Substitutions in an antibody Fv against an Enterococcus heavy metal-binding domain-containing protein

The starting design is an antibody Fv, a paired heavy and light variable domain, set against a helical face of a heavy metal-binding domain-containing protein from Enterococcus. The structures here are computed, and every effect on binding is a prediction drawn from them, with nothing measured.

Target sequence: MRRFDDKYDEGKEAARRMKEIILSTGNINRSYVVRDVIYVAEKFTVDLFDAEVNVDEAMDAAKVHLQEKAARYGADAVINCHFDHEHHTENGQTHSQIFAYGTVVQFIQSTIGG

Starting design: VH: QVQLQESGPGLVAPSQSLSITCTVSGFSLTDYDVNWVRQPPGKGLEWLGMISYDGNTYYNSALKSRLSISKDNSKSQVFLKMNSLHTDDTARYYCARSYNGVMDYWGQGTTLTVSS VL: DIVLTQSPASLSASVGETVTITCRASGNLDVDLAWYQQKQGKSPQLLVYYILFLADGVPSRFSGSGSGTQYSLKINSLQPDDFGSYYCQHEEDGISTFGGGTKLEIK

Backbone model:
Amino acid sequence: MRRFDDKYDEGKEAARRMKEIILSTGNINRSYVVRDVIYVAEKFTVDLFDAEVNVDEAMDAAKVHLQEKAARYGADAVINCHFDHEHHTENGQTHSQIFAYGTVVQFIQSTIGG
Amino acid sequence: QVQLQESGPGLVAPSQSLSITCTVSGFSLTDYDVNWVRQPPGKGLEWLGMISYDGNTYYNSALKSRLSISKDNSKSQVFLKMNSLHTDDTARYYCARSYNGVMDYWGQGTTLTVSS
Amino acid sequence: DIVLTQSPASLSASVGETVTITCRASGNLDVDLAWYQQKQGKSPQLLVYYILFLADGVPSRFSGSGSGTQYSLKINSLQPDDFGSYYCQHEEDGISTFGGGTKLEIK
């Protein structure tokens, strides 16, 4: 007999599927249907251009957030992704943000004449 | 109402052995794993080992020669034994339930002081 | 064995600020990365599991993210109850390891 806890077993599979959602800054060589356009904003209290800031961590946060939202559609990919950044200073404190958006798609099985 | 509660000796002399019992309720030891984790005063968490729902044991490789974990499913008890105690083993000892490595419920911990 | 390196080791912040705590792994983790919160004098409590899912009762101002070897815990709009220590944890084949911890203090 195997133990079973739906929250952790289903959650692990959901996390894996989310990690496998493809992000592309262009198109993708698969047949698909479009489900929606999604967008995220990641906000930070640091200057992303500071030499001591690891911008890869900030970009990874935006990418994971796109995958998280896309997962709600049963997505296989987010295509035509775009990433923009902005910063400003308010009350002597620098605020930075990364906007990201893209098209949520689900792959479909190609119909072939054979 | 998942609960775990540790019970141990409190004070032990160096070179002696530690025995701590984790008594659980609200779940079966045949359905979930139980971990032992310690925390020296003012320091971080250190994983000691785990006994799985099916009875396999896994240990922190640095401590494996001194550790033994066992359980009694019918009594809802998990046991930690540690031999050859040093003053560096002074810490708060926790048991924690886990599933797929996720430690979702923790006991309150019991303090062990190793001192002559 | 996977080593988890947390940064910063300590952090001072004010109520209402947003903070990010990082956990770097020495190798890829699949999805087996969790975060625990430990308030002064209390037991650790599960906060986030499988990188991004919030444990029951955890407010939505907490979020986890990451992939590969880079993972983060973000706390938006800090509340007084959020001060304490935070630990990342990985499990693989029955073996668990914790990061060194991050202490979050009131400024």

Residues are numbered sequentially along each chain, without an antibody numbering scheme. The Fv sits mainly on the target helix that runs through Lys7 to Lys19. The heavy chain covers its beginning and the loop before it, with CDR-H3 gathered around target Asp5, Tyr8 and Asp9. The light chain follows the rest: CDR-L1 meets target Lys12, Ala15, Arg16 and Lys19, while CDR-L2 lies over Tyr8, Gly11, Ala14, Ala15 and Met18. At the edges, light Asp56 forms a salt bridge with target Lys7, and light Gln70 hydrogen-bonds to target Glu57. Each variant is made from the best design so far and compared with it.

1. Heavy Asn100→Asp changes a CDR-H3 residue whose amide hydrogen-bonds to target Asp9. The variant is predicted to bind better and becomes the best design so far. The hydrogen bond gives way to a close approach between two negative charges, and light Val31 picks up packing on target Lys19. Like charges at close range are normally a cost, so these contacts do not readily explain the gain.

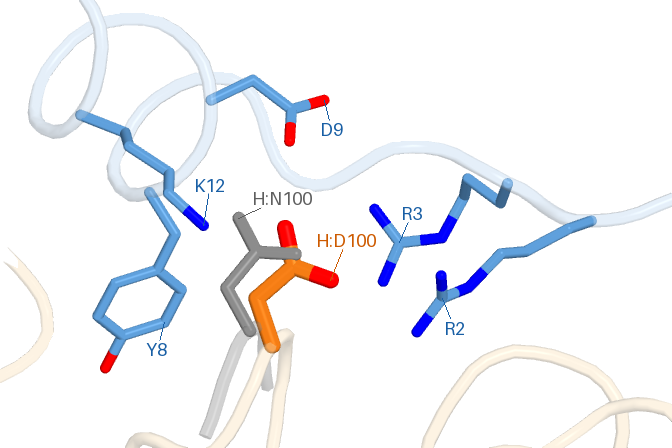
Heavy Asn100→Asp near target Tyr8, Asp9 and Lys12, with the old side chain in gray, the new one in orange and target residues in blue. In every panel, a dashed line is a polar contact in that particular model; some don't hold up in repeat predictions, and the text doesn't count them.

2. Light Tyr50→Gln replaces a CDR-L2 ring that packs on target Tyr8, Gly11 and Lys12 and hydrogen-bonds to the Tyr8 backbone. This substitution is predicted to diminish binding, and the tyrosine stays. Glutamine hydrogen-bonds to the backbone of target Tyr8 and Lys12 and still lies against Gly11 and Lys12, but it no longer packs on Tyr8. Glycine leaves an open patch on a helix, and a flat ring probably fits over it better than a slender polar chain does.

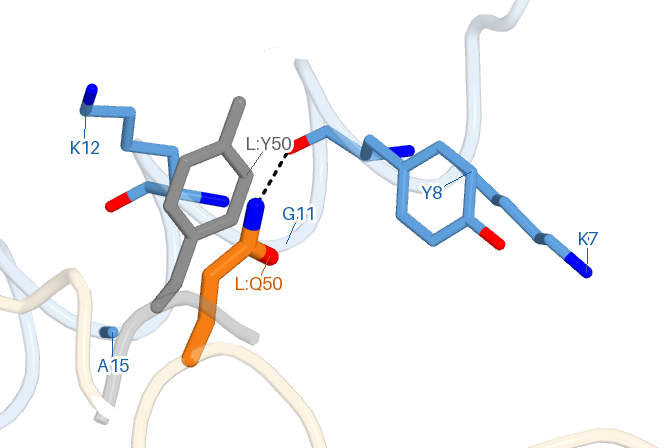
Light Tyr50→Gln beside target Tyr8, Gly11 and Lys12.

3. Heavy Asp104→Phe alters a CDR-H3 residue that both packs on target Tyr8 and hydrogen-bonds to it. The variant is predicted to bind much worse and is set aside. Phenylalanine keeps the packing but cannot make the hydrogen bond. Heavy Asp100 gains a salt bridge with target Lys12, while heavy Asp31 and Tyr32 lose their hydrogen bonds to target Arg2, Arg3 and Asp5. The small polar aspartate likely helps to position the heavy chain around target Tyr8.

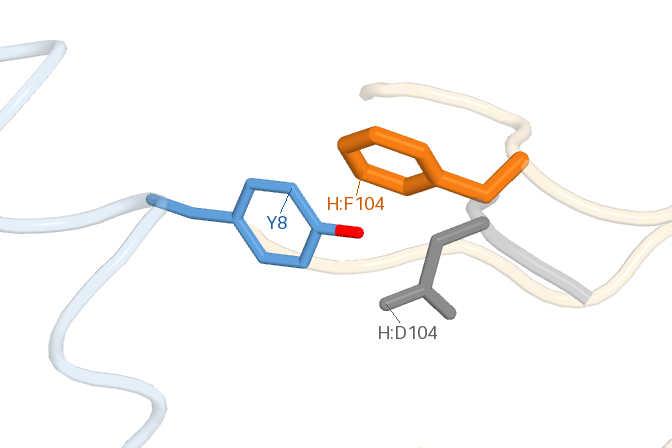
Heavy Asp104→Phe next to target Tyr8.

4. Light Asp30→Tyr and light Tyr50→Ile are made together. Asp30, in CDR-L1, forms a salt bridge with target Arg16 and uses its backbone to hydrogen-bond to Lys19, while Tyr50 covers target Tyr8, Gly11 and Lys12. The pair is predicted to diminish binding sharply, and neither is kept. The model cannot place this variant on the target with confidence, so there are no reliable new contacts to read. Losing the charge pair, the ring or both could be responsible.

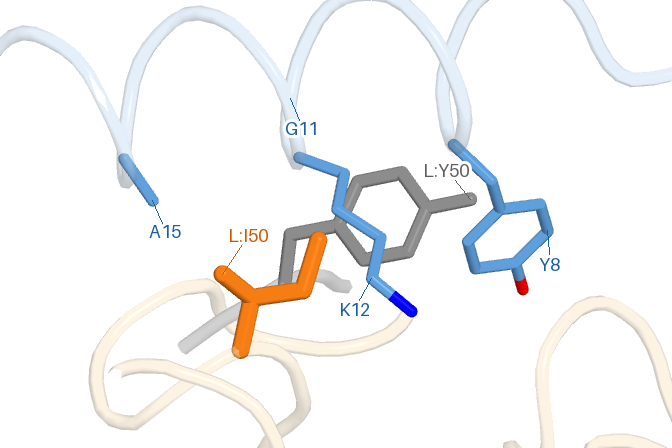
Light Tyr50→Ile, one of the paired substitutions, with target Tyr8, Gly11, Lys12 and Ala15.

5. Light Leu29→Ile and light Leu52→Tyr are combined. Leu29, in CDR-L1, has no consistent contact with the target, and Leu52, in CDR-L2, packs on target Met18. Together they are predicted to boost binding, and both are carried forward. The backbone of Ile29 hydrogen-bonds to target Lys19, and Tyr52 spreads across target Ala15, Met18 and Val64. Heavy Asp100 now forms a salt bridge with target Lys12, and light framework residues Ser65 and Lys74 reach target Asp60 and Phe44, though light Val31 leaves Lys19. A larger ring plausibly covers the nonpolar patch more fully, but the credit cannot be divided between the substitutions.

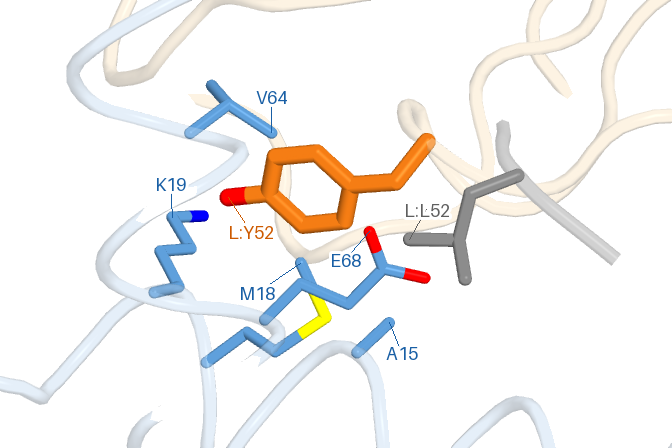
Light Leu52→Tyr among target Ala15, Met18, Lys19 and Val64.

6. Light Tyr50→Trp enlarges the ring that rests on target Tyr8, Gly11 and Lys12 and hydrogen-bonds to the Tyr8 backbone. The resulting Fv is predicted to bind far worse, so tyrosine is retained. Tryptophan packs on the same residues without the hydrogen bond. Heavy Asp100 trades its salt bridge with target Lys12 for one with Arg2, and heavy Tyr99 loses its hydrogen bond to the target Asp5 backbone. These distant changes suggest that the extra bulk disturbs how the Fv sits.

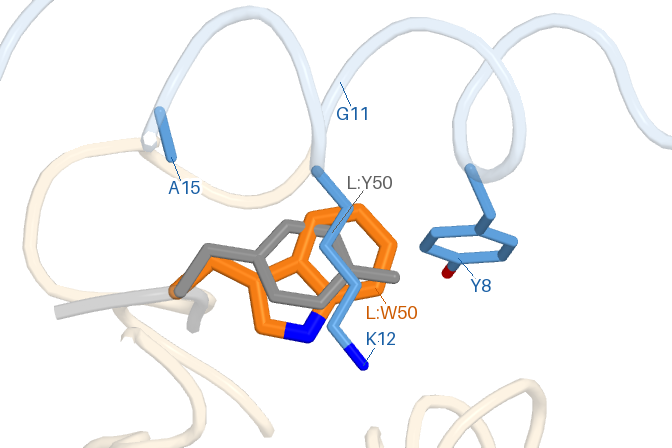
Light Tyr50→Trp against target Tyr8, Gly11 and Lys12.

7. Light Tyr50→Gly removes the side chain from the same site over target Tyr8, Gly11 and Lys12. Its absence is predicted to diminish binding greatly, and the variant is dropped. Glycine only grazes target Lys12 and Ala15. Light Asp32 and heavy Asp100 add contacts with Lys12, but heavy Tyr99 loses its hydrogen bond to target Asp9, and heavy Asp31 lets go of Arg3. The likely cost is a gap in the middle of the interface.

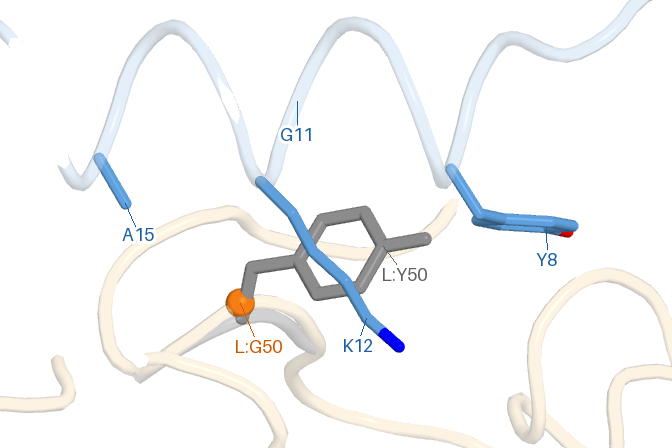
Light Tyr50→Gly with target Tyr8, Gly11, Lys12 and Ala15.

8. Heavy Tyr99→Met changes a CDR-H3 residue that packs on target Arg2, Asp5, Tyr8 and Asp9 and hydrogen-bonds to Asp9 and the Asp5 backbone. With methionine the Fv is predicted to bind worse, and the substitution is not kept. The new side chain packs on target Arg3, Asp5 and Tyr8 but makes no hydrogen bonds, and heavy Asp31 and Tyr32 also lose contacts with the target's N-terminal loop. This polar corner seems to suit a residue that offers both a broad surface and a hydroxyl.

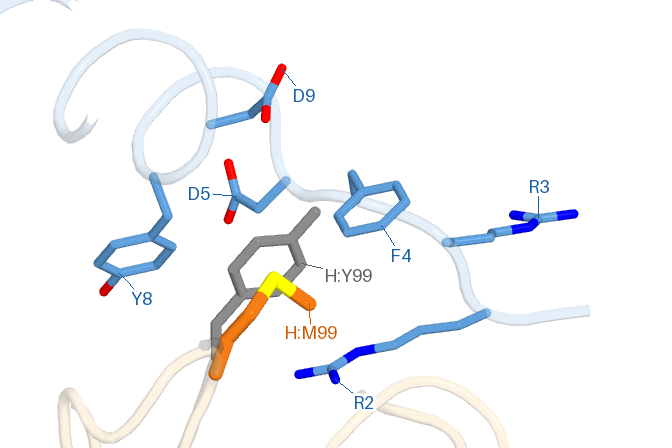
Heavy Tyr99→Met near target Arg2, Arg3, Asp5, Tyr8 and Asp9.

9. Light Val31→Ala shortens a CDR-L1 side chain that packs on target Lys12, Ala15 and Arg16. Small as the change is, the variant is predicted to bind much worse, and valine stays. Alanine makes only faint contact with target Lys12, Ala15 and Lys19. The light framework loses its packing on target Asp60 and Phe44, and heavy Tyr32 its packing on Asp5. Valine's branch probably fills the space between target Ala15 and the nonpolar stems of the lysine and arginine.

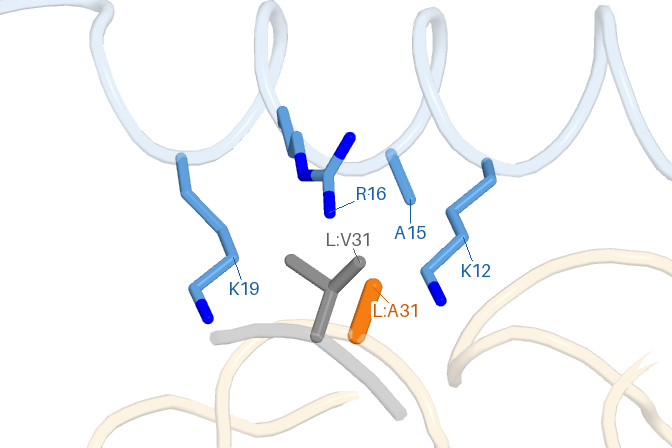
Light Val31→Ala facing target Lys12, Ala15, Arg16 and Lys19.

10. Heavy Asp104→Phe is tried again, now with light Ile29 and Tyr52 in place, and the aspartate still packs on and hydrogen-bonds to target Tyr8. Here too it is predicted to diminish binding, though less severely, and it is left out. Phenylalanine again keeps only the packing, while heavy Asp31 and Tyr32 lose hydrogen bonds to target Arg3 and Asp5. The repeat supports the inference that Tyr8 is better served by a small polar partner here.

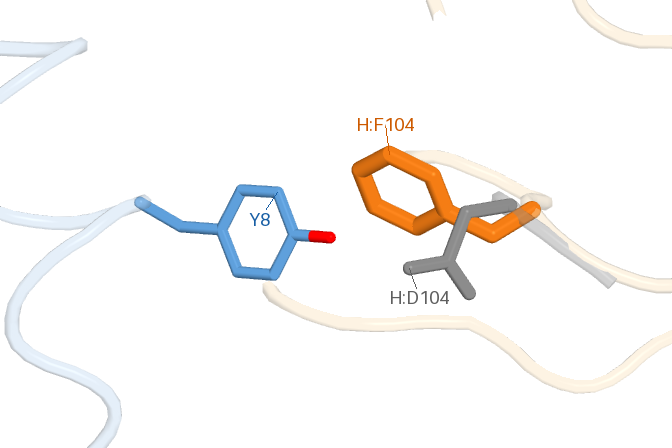
Heavy Asp104→Phe alongside target Tyr8.

11. Light Tyr50→Met puts a flexible nonpolar chain in place of the ring on target Tyr8, Gly11 and Lys12. This variant is predicted to bind worse and is not adopted. Methionine packs on target Gly11 and Lys12 but loses both the packing and the hydrogen bond with Tyr8. The salt bridge from heavy Asp100 to target Lys12 also disappears. Like glutamine, methionine costs less than tryptophan or glycine, perhaps because a flexible chain can partly fill the site without crowding it.

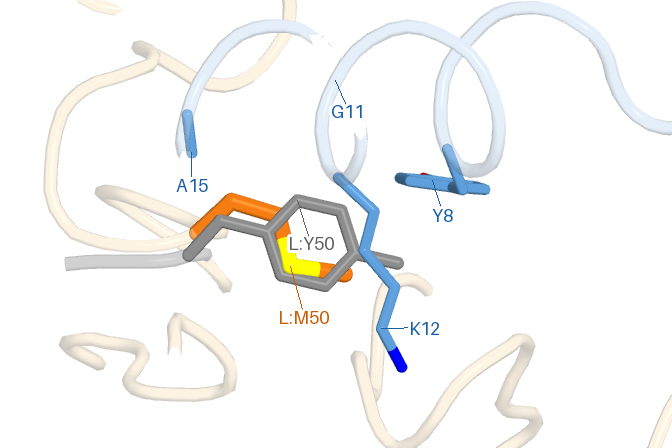
Light Tyr50→Met over target Tyr8, Gly11 and Lys12.

12. Heavy Asp31→Ser accompanies light Phe53→Tyr. Asp31, in CDR-H1, hydrogen-bonds to target Arg2 and Arg3 through backbone groups and packs on Arg3, while Phe53, in CDR-L2, packs on target Gly11, Ala14, Ala15 and Met18. Predicted binding is essentially unchanged, so the best design so far stands. Ser31 hardly reaches the arginines. Tyr53 gives up target Met18 but adds hydrogen bonds to the backbone of Ala14 and Ala15. A loss and a gain may cancel, or neither substitution may matter much.

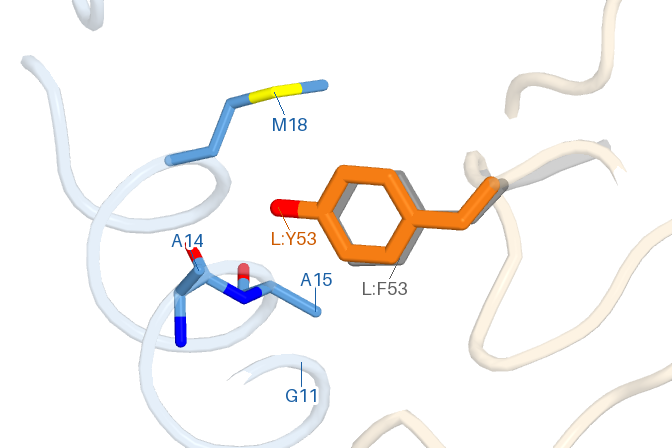
Light Phe53→Tyr with target Gly11, Ala14, Ala15 and Met18.

13. Heavy Tyr53→Glu and light Tyr52→Asp exchange rings for acids. Heavy Tyr53, in CDR-H2, packs on target Arg2, and light Tyr52 on target Ala15, Met18 and Val64. The combination is predicted to bind far worse and is discarded. Heavy Glu53 forms a salt bridge with target Arg3, and light Asp30 gains one with Lys19, but heavy Asp31 and Tyr32 lose contacts with the N-terminal loop. Light Asp52 abandons the nonpolar patch and lies near the like-charged target Glu68. That mismatch is a plausible cause, although it is not tested alone.

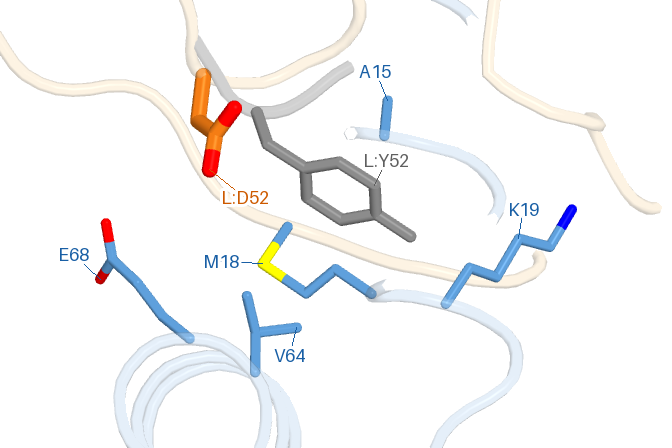
Light Tyr52→Asp near target Ala15, Met18, Val64 and Glu68.

14. Light Tyr50→Ile is now made on its own, removing the ring from target Tyr8, Gly11 and Lys12. It is predicted to diminish binding strongly, and tyrosine remains. Isoleucine packs on the same residues but lacks the hydrogen bond to the Tyr8 backbone, and heavy Asp31, Tyr32 and Tyr99 lose contacts with target Arg2, Asp5 and Asp9, respectively. Since methionine also lacks that bond and costs less, the branched shape probably fits poorly. This substitution may therefore account for much of the loss in variant 4.

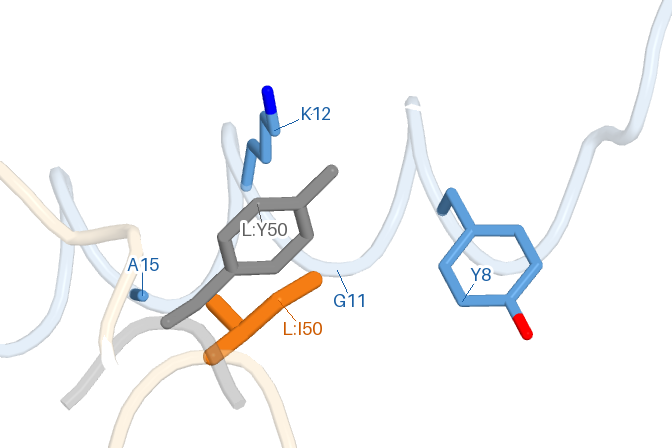
Light Tyr50→Ile beside target Tyr8, Gly11 and Lys12.

15. Light Phe53→Ile replaces the CDR-L2 ring that packs on target Gly11, Ala14, Ala15 and Met18. The substitution is predicted to boost binding and is carried forward. Ile53 touches only target Gly11, while neighboring light Tyr52 gains packing on Lys19. Light Tyr50 loses its hydrogen bond to the target Tyr8 backbone, and light Ser65 its packing on Asp60. A smaller side chain may let the loop settle more comfortably, but the contacts offer no clear explanation.

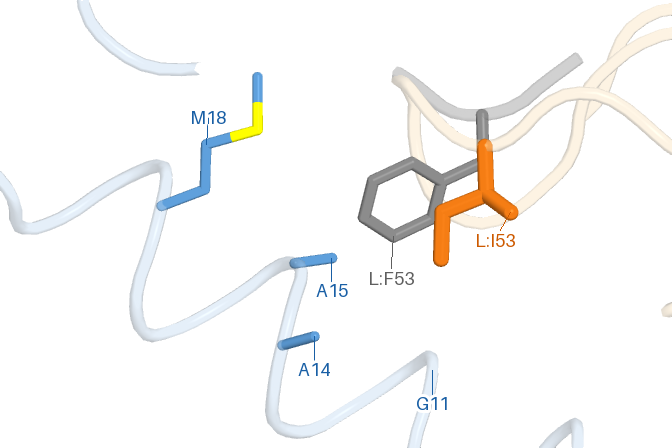
Light Phe53→Ile near target Gly11, Ala14, Ala15 and Met18.

16. Heavy Tyr99→Pro changes the CDR-H3 residue that now packs on target Phe4, Asp5, Tyr8 and Asp9 and hydrogen-bonds to Asp9 and the Asp5 backbone. The proline variant is predicted to bind worse, so tyrosine is kept. Proline reaches only target Tyr8. Heavy Asp31 and Tyr32 lose contacts with target Arg3 and Asp5, though light Ser65 gains a hydrogen bond to Asp60. As with methionine, the loss of tyrosine's reach and hydrogen bonds is the likely cause.

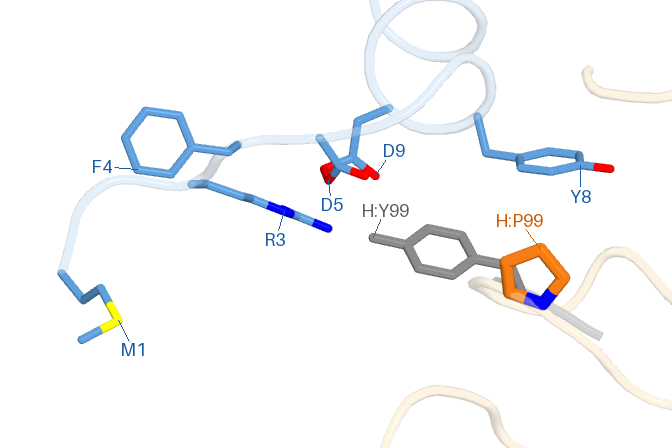
Heavy Tyr99→Pro with target Phe4, Asp5, Tyr8 and Asp9.

The best design overall is variant 15, which carries heavy Asn100→Asp and light Leu29→Ile, Leu52→Tyr and Phe53→Ile. It is predicted to bind far better than the starting design, and its interface is modeled with confidence.

Final design: VH: QVQLQESGPGLVAPSQSLSITCTVSGFSLTDYDVNWVRQPPGKGLEWLGMISYDGNTYYNSALKSRLSISKDNSKSQVFLKMNSLHTDDTARYYCARSYDGVMDYWGQGTTLTVSS VL: DIVLTQSPASLSASVGETVTITCRASGNIDVDLAWYQQKQGKSPQLLVYYIYILADGVPSRFSGSGSGTQYSLKINSLQPDDFGSYYCQHEEDGISTFGGGTKLEIK

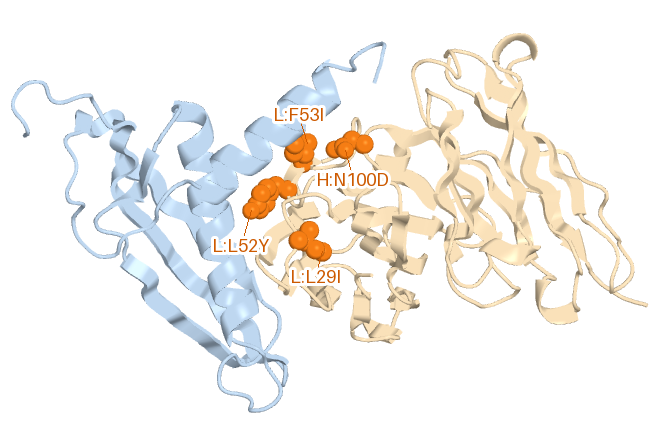
The whole final complex, with the target in pale blue, the Fv in pale orange and the side chains that differ from the start as orange spheres.

The predictions favor a close fit along the target helix from Tyr8 to Lys19. Light position 50 prefers tyrosine over target Tyr8, Gly11 and Lys12 to every replacement tried, probably for its shape, since the final design does without its hydrogen bond. Light position 31 needs valine's nonpolar bulk against target Ala15. On the heavy chain, the predictions favor tyrosine at 99 for packing and hydrogen bonding around target Asp5 and Asp9, and aspartate at 104 as a polar partner for Tyr8.

Around that core, the favored design meets the target's Lys7, Lys12 and Arg16 with aspartates, including heavy Asp100. It covers target Ala15, Met18 and Val64 with light Tyr52, whose benefit is seen only together with light Ile29, and it has a compact isoleucine at light 53. Its light framework also reaches target Glu42 to Thr45, Glu57 and Asp60, though no substitution tests those contacts. The predictions argue against shrinking light Val31, replacing light Tyr50 or heavy Tyr99, putting phenylalanine at heavy 104 and, less certainly, placing an acid near target Glu68. Added contacts alone are a poor guide, since variants that gain salt bridges can still be predicted to bind far worse.